# Nanobody variants against an Achromobacter DUF1488 protein

The target is a DUF1488 domain-containing protein from Achromobacter. The site in question spans one face of a helix, the loop that precedes it, and nearby strand and loop residues.

Target sequence: MGAGPQRHIDGFQVGCEIVSLDAGVMAIEVIVSRPGNGGAQQQRWSLPRFVTFADADVARRHAELVLSGIVSVDASTGEPRYGIL

Starting nanobody (VHH) sequence: EVQLVESGGGVVQPGGSLRLSCAASGSTFSFLTLYWYRQAAGIERELIATILPDGGTSYVDSVKGRFTISRDNSENTMYLQMNSLRAEDTGLYYCAAFSIRRILGPGYWGQGTLVTVSS

Backbone model:
Amino acid sequence: MGAGPQRHIDGFQVGCEIVSLDAGVMAIEVIVSRPGNGGAQQQRWSLPRFVTFADADVARRHAELVLSGIVSVDASTGEPRYGIL
Amino acid sequence: EVQLVESGGGVVQPGGSLRLSCAASGSTFSFLTLYWYRQAAGIERELIATILPDGGTSYVDSVKGRFTISRDNSENTMYLQMNSLRAEDTGLYYCAAFSIRRILGPGYWGQGTLVTVSS
Repeated sequence: MGAGPQRHIDGFQVGCEIVSLDAGVMAIEVIVSRPGNGGAQQQRWSLPRFVTFADADVARRHAELVLSGIVSVDASTGEPRYGIL
Repeated sequence: EVQLVESGGGVVQPGGSLRLSCAASGSTFSFLTLYWYRQAAGIERELIATILPDGGTSYVDSVKGRFTISRDNSENTMYLQMNSLRAEDTGLYYCAAFSIRRILGPGYWGQGTLVTVSS
């Protein structure tokens, strides 16, 4: 599991992780972390299962696009919220 | 919500070509990541190709060099050009869409268009 792109939103660190599936296919997960609270307080938010890629550079570019769409993080749940802009 | 309608499927001989279309409505097309998937009888749907909002493309190995995914944002339509078709390409071809502005929202699927490659 490698580090993907990262943003700082509403006091949370928000990133994407590229996850390997079978046969050279990859998926993306959104990782939300609350900084400064000790321990691993990460939450994983999966995209729909068909959101997959056969090329790592394409997956990384899509992860960057995904992160750019997040506008806030729910303070009580850690859920990333997506904007209609 | 996004609605997707595939067209262009049909019967073709091995070595032939077809061009599939996927017309999208109900959302801003330029925010969509678009996919072609196919499903042969008795098999799970499999990824064929992806095209990003910025035009980046990727293909699974089994279709590289034979299939080309493209998009026309002015017509809200995605295409799959299929060349050098083989019997193994027979199946139901689906377009799918994911909005980069609604990341945890539902994905969208078309109804499928049938491609039959037979001698």

Residues are numbered sequentially along each chain, not by an antibody scheme. All structures and binding effects described here come from prediction rather than measurement.

In the starting model, the binder's CDR loops meet the target helix around V58, R61, H62, L65 and V66, while CDR and framework residues together cover the target loop from F50 to F53. Each mutant is made from, and compared with, the working design, meaning the best sequence so far.

1. What does T33→P do in CDR1, where the threonine rests against target H62 and hydrogen-bonds to it? The mutant scores below the starting sequence, which remains the working design. It cannot be placed on the target with confidence, so its contacts are unknown. Proline has no hydroxyl and restricts the backbone, and either feature could disturb the pairing with H62.

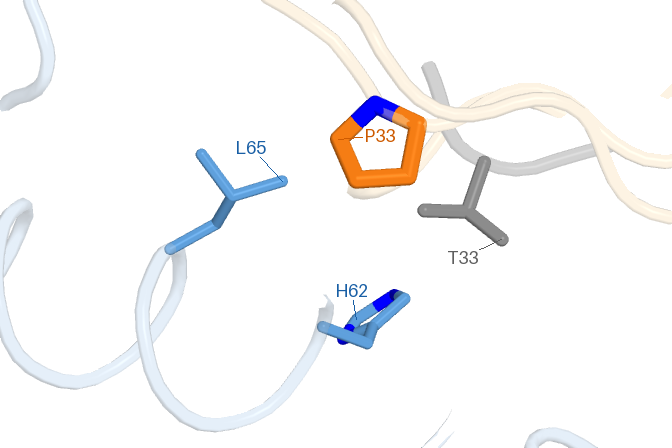
T33→P beside target H62 and L65, with the old side chain in gray, the new one in orange and target residues in blue. Dashes in these pictures mark polar contacts in a single prediction; the text follows the consensus of the predictions, so the two can differ.

2. How does D54→G/G56→D/A97→I fare? In CDR2, D54 forms a salt bridge with target R61 and G56 grazes the same arginine, while A97 in CDR3 just reaches target F50. The combination is expected to reduce affinity and is set aside. No dependable bound arrangement emerges. An aspartate two positions along may be unable to replace the salt bridge, but the three swaps cannot be judged separately.

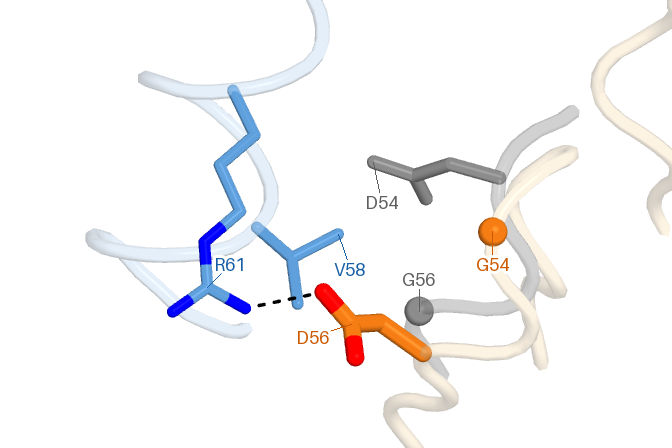
G56→D and D54→G with target V58 and R61.

3. What follows from L104→D, at a CDR3 leucine lying against target W45, E79 and P80? The swap is predicted to be roughly neutral, and the working design keeps its leucine. The aspartate sits near the like charge of E79, and binder I103 loses contact with target I70. These changes look unfavorable and do not explain the result, though the leucine may simply contribute little in this design.

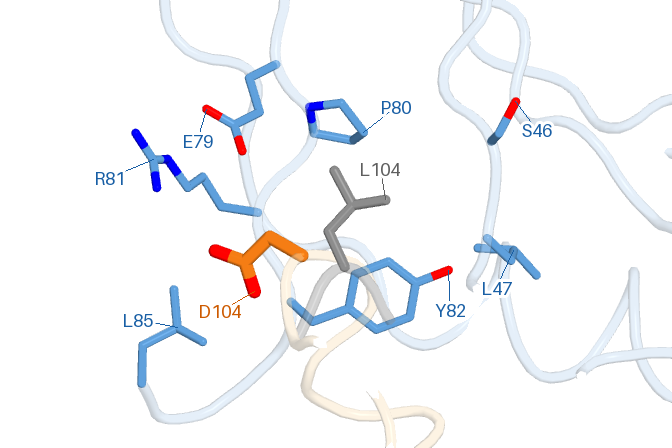
L104→D among target residues including L47, E79, P80 and Y82.

4. What is the effect of G105→E, where the CDR3 glycine only brushes target P48? This mutant scores far above the starting sequence and becomes the working design. The glutamate itself still makes only a glancing contact with P48, but its neighbors change. Binder I100 gains packing against target H62 and V66, and binder R101 hydrogen-bonds to the backbone of target L65. Meanwhile, binder I103 and L104 lose target I70 and P80, respectively. The benefit is probably indirect: replacing a flexible glycine may favor a loop shape that fits the helix more closely.

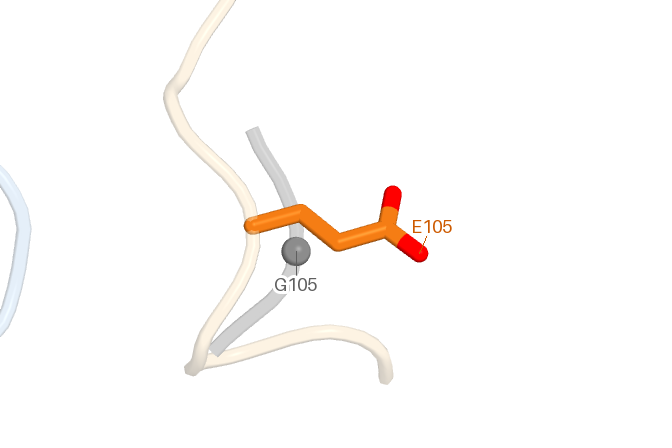
G105→E, with no target residue near enough to be drawn.

5. Where does Y35→G/T57→R/A97→R rank? Y35 in CDR1 covers target F50, V51 and T52, whereas binder T57 and A97 only skim target V58 and F50, respectively. The set is predicted to be strongly deleterious and is dropped. The model cannot settle on a complex. Removing the aromatic ring could leave a hollow, and the long, charged arginines could crowd their surroundings, but their shares of the loss are unknown.

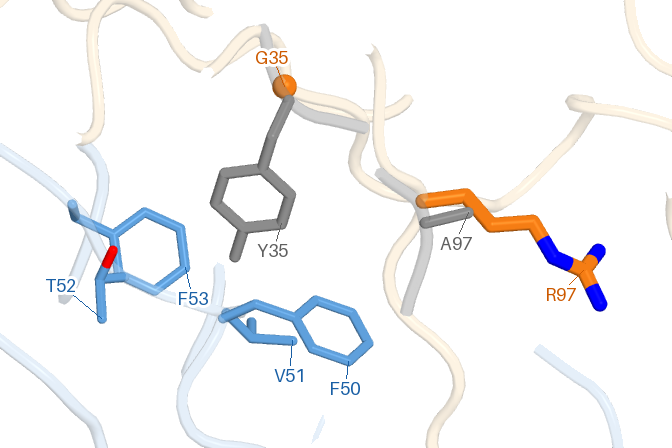
Y35→G and A97→R beside target F50, V51, T52 and F53.

6. What happens with L52→F, at a CDR2 leucine nestled among target F53, V58, R61 and H62? The swap is expected to reduce affinity sharply, so leucine stays. The mutant's position on the target is uncertain. Both side chains are hydrophobic, which suggests that shape matters here: a broad, rigid ring may not fit the space that leucine fills between loop and helix.

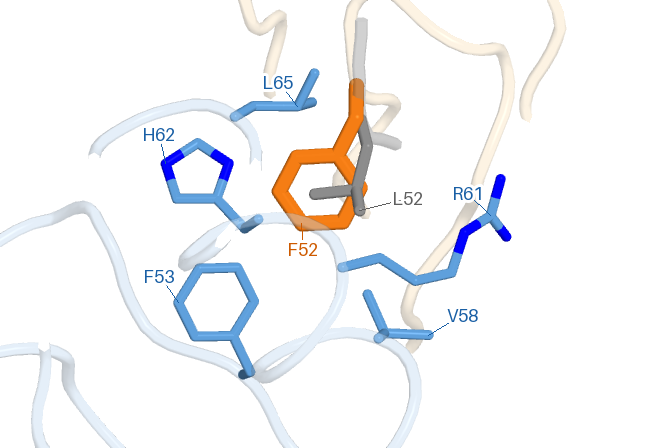
L52→F with target F53, V58, R61, H62 and L65.

7. How does the design respond to I100→G, given that this CDR3 isoleucine lies across target H62, L65 and V66? The mutant scores far below the working design and is not kept. Glycine manages only a faint contact with target Y82. Binder I103 picks up target P80, but binder Y35, L47 and L52 lose their packing with target T52, V25 and F53, respectively. The isoleucine probably anchors CDR3 on the helix and helps seat the rest of the binder.

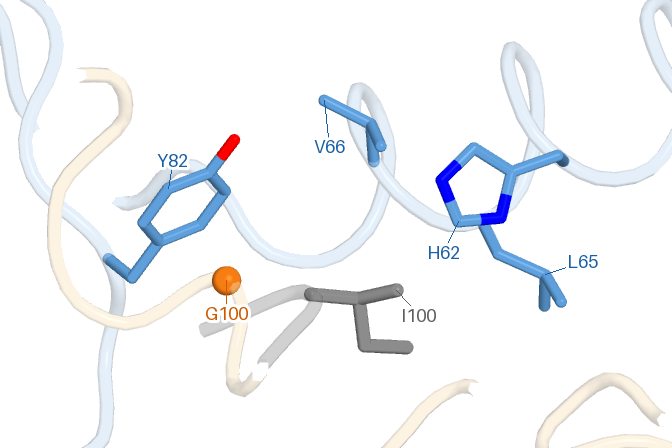
I100→G with target H62, L65, V66 and Y82.

8. What comes of P53→S, where the CDR2 proline leans on target L65? The change is predicted to be deleterious, and proline is retained. Serine hardly reaches L65, and binder I100 loses its contact with target H62. A small polar side chain is likely a poorer partner for leucine than the nonpolar proline ring.

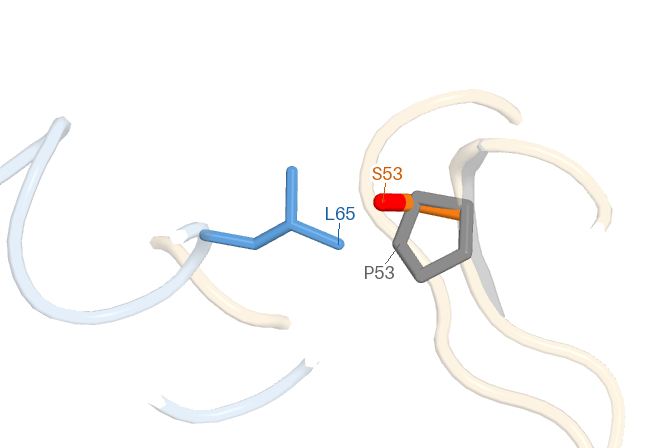
P53→S next to target L65.

9. What does Y35→S do on its own, at the tyrosine spanning target F50, V51 and T52? A large drop in affinity is expected, and the working design is unchanged. Serine makes no lasting contact with the target. Binder L47 also loses target T52, although binder F31 gains target L85. This single swap suggests that the position needs a large side chain to reach the loop, consistent with the earlier mutant carrying glycine here.

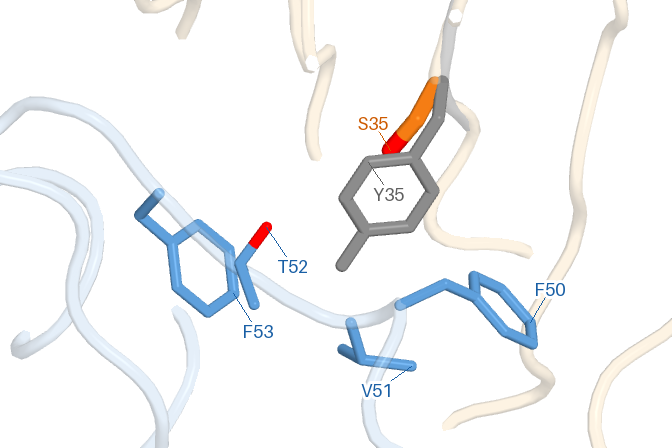
Y35→S facing target F50, V51, T52 and F53.

10. How does T50→H/D54→L/R101→W compare? Binder T50 hydrogen-bonds to the backbone of target T52 and touches target F53, and binder D54 pairs with target R61. Binder R101 bonds to the backbone of target L65 and lies against target G69 and Y82. The mutant scores far below the working design and is discarded. No reliable complex is predicted. Each swap replaces a side chain making a polar interaction, a plausible cost that cannot be assigned to any one of them.

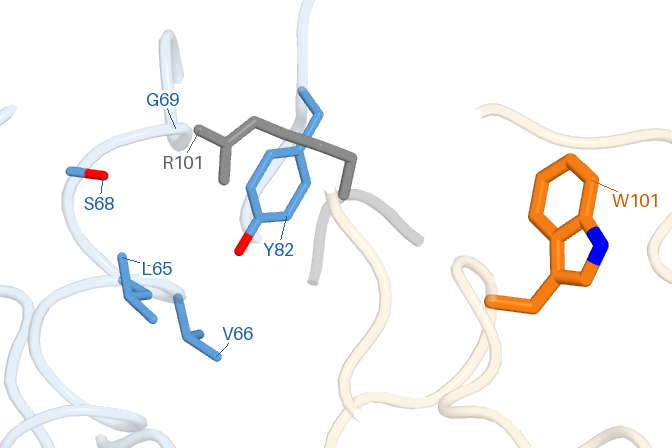
R101→W, overlaid on the working design's pose, with target L65, V66, S68, G69 and Y82.

11. What about Y35→R/L52→D/G56→A? Binder Y35 covers target F50 through T52, binder L52 contacts target F53, V58, R61 and H62, and binder G56 sits at the edge of R61. Together the swaps are predicted to be highly deleterious, and none is carried forward. The bound geometry is unresolved. Charges at two largely nonpolar contacts are a likely cause, since positions 35 and 52 are each sensitive to a single swap. The alanine's effect remains unknown.

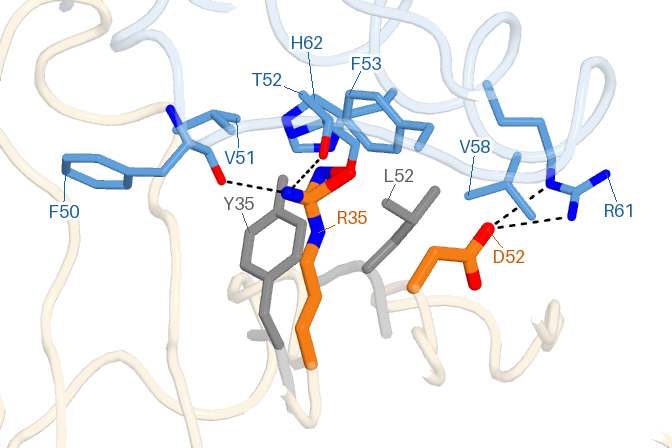
Y35→R and L52→D with target F50 through F53, V58, R61 and H62.

12. What is the result of T33→A, at the threonine that hydrogen-bonds to target H62? Alanine is expected to reduce affinity greatly, so threonine remains. The prediction offers no trustworthy placement. Alanine lacks proline's backbone restriction, yet both fare poorly, which points to the loss of threonine's hydroxyl and its fit against H62 as the shared problem.

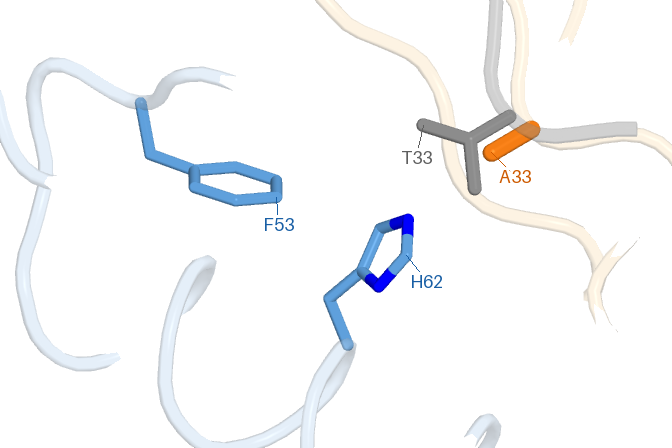
T33→A near target F53 and H62.

13. How does L52→Q fare in the space bounded by target F53, V58, R61 and H62? It scores far below the working design, which again keeps leucine. No contacts can be read with confidence. Glutamine is close to leucine in size but polar, while phenylalanine is nonpolar but larger. Together they suggest that this position needs both moderate size and a hydrophobic surface.

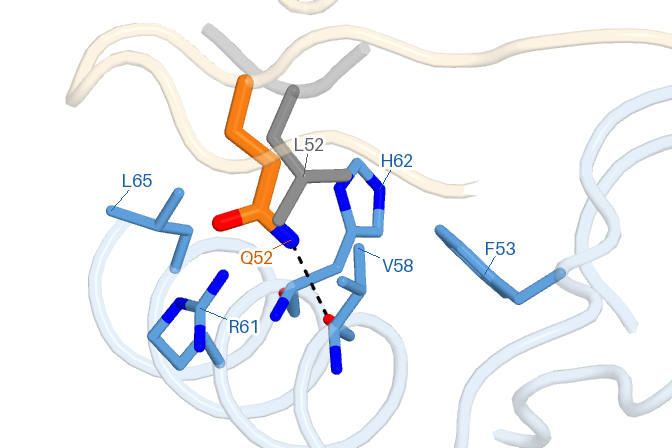
L52→Q surrounded by target F53, V58, R61, H62 and L65.

14. What does P53→I/I100→H/L104→K bring? Binder P53 touches target L65, binder I100 spans target H62, L65 and V66, and binder L104 meets target W45 and E79. The trio is predicted to be strongly deleterious and is left behind. Isoleucine keeps the L65 contact, histidine keeps L65 and V66 but not H62, and lysine finds no stable partner. Binder F98 gains target V66, but binder Y35 and L52 lose target T52 and F53, respectively, and binder R101 loses its backbone hydrogen bond. Since position 104 tolerates a charge in an earlier mutant, the more polar histidine at 100 is a reasonable suspect, though it is not tested alone.

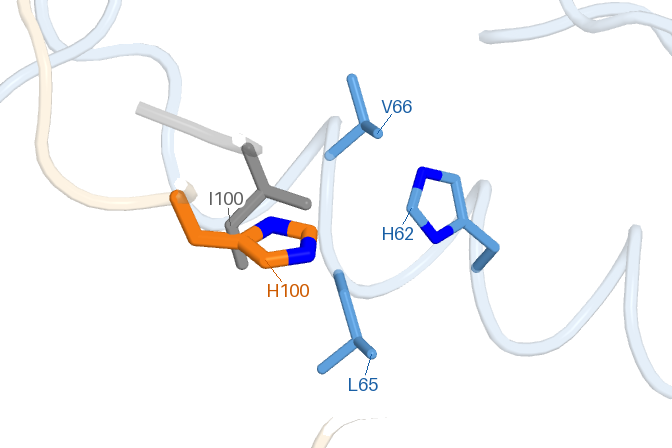
I100→H against target H62, L65 and V66.

15. What happens with G56→T, where the CDR2 glycine makes only passing contact with target R61? The swap is expected to enhance affinity, and it joins E105 in the working design. Threonine now packs against target V58. Binder Y35 and L47 lose their packing with target T52, and binder T50 loses its hydrogen bond to that residue's backbone. The added contact on the helix, which suits threonine's short branched side chain, may outweigh those losses.

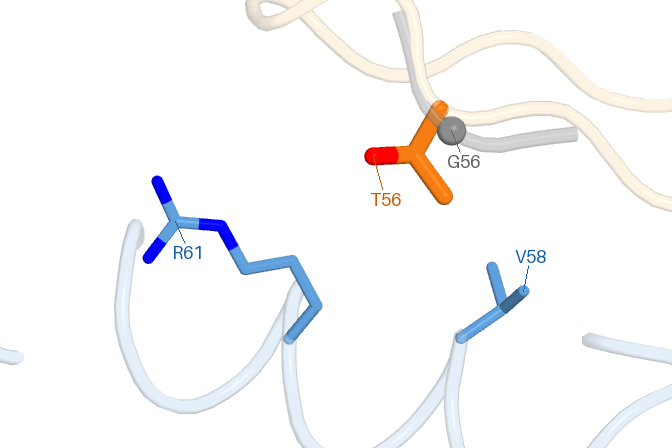
G56→T beside target V58 and R61.

16. Where does S58→D/I103→P/L104→F rank? S58 in CDR2 touches target V58. In CDR3, I103 lies against target L47, V66 and Y82, and L104 against target W45 and E79. The mutant scores above the working design and replaces it. Aspartate keeps the V58 contact, packs against target A54 and D55 and hydrogen-bonds to their backbone, despite the like charge of D55. Proline retains the isoleucine's partners, and phenylalanine reaches target V30, W45, L47 and P80, while binder R101 loses target Y82. The new hydrogen bonds, a stiffer loop and broader hydrophobic packing could each help, but the gain belongs to the set.

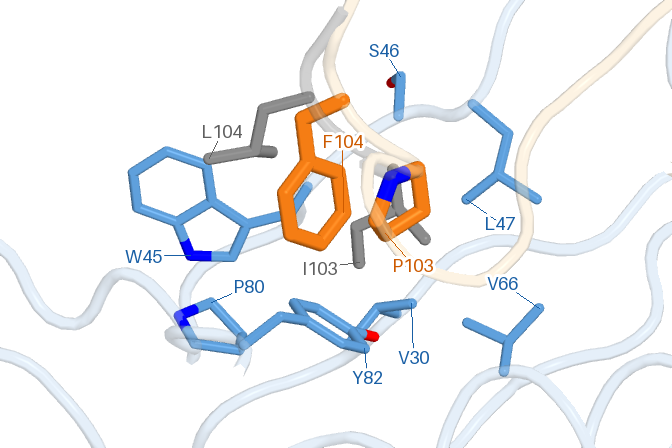
I103→P and L104→F with target residues including V30, W45, L47, V66, P80 and Y82.

The best design overall carries G56→T/S58→D/I103→P/L104→F/G105→E. It scores far above the starting sequence, and its interface is predicted with confidence.

Final sequence: EVQLVESGGGVVQPGGSLRLSCAASGSTFSFLTLYWYRQAAGIERELIATILPDGTTDYVDSVKGRFTISRDNSENTMYLQMNSLRAEDTGLYYCAAFSIRRPFEPGYWGQGTLVTVSS

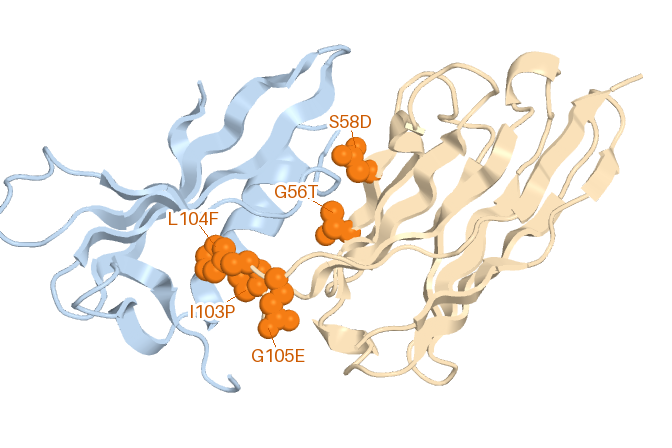
The whole final complex, with the target in pale blue, the binder in pale orange and side chains that differ from the start as orange spheres.

Along the target helix, the predictions favor compact, mostly nonpolar side chains supported by well-placed polar ones. Binder L52 fits among target V58, R61, H62 and L65, and binder I100 covers target H62, L65 and V66. Binder P53 and T56 extend the packing onto target L65 and V58, respectively. Binder T33 supplies the hydrogen bond to target H62. Binder D54 keeps its salt bridge with target R61, although its value is never tested alone.

On the target loop, the favored design presents aromatic rings. Binder Y35 covers target F50 and V51 and, in the final model, hydrogen-bonds to the backbone of target T52. Binder Y37, F98 and W109 also gather around F50, but they are never varied, so their importance is inferred from contacts only.

Elsewhere, the predictions strongly prefer glutamate to glycine at binder position 105, apparently for its effect on CDR3 shape. They also favor binder D58, P103 and F104 as a group, with the aspartate facing target backbone and the two rings on the hydrophobic surface around target L47.

The changes to avoid, by these predictions, are shrinking binder Y35 or I100 to a very small residue, removing the hydroxyl of T33, trading P53 for serine, and putting a bulkier or polar side chain in place of L52.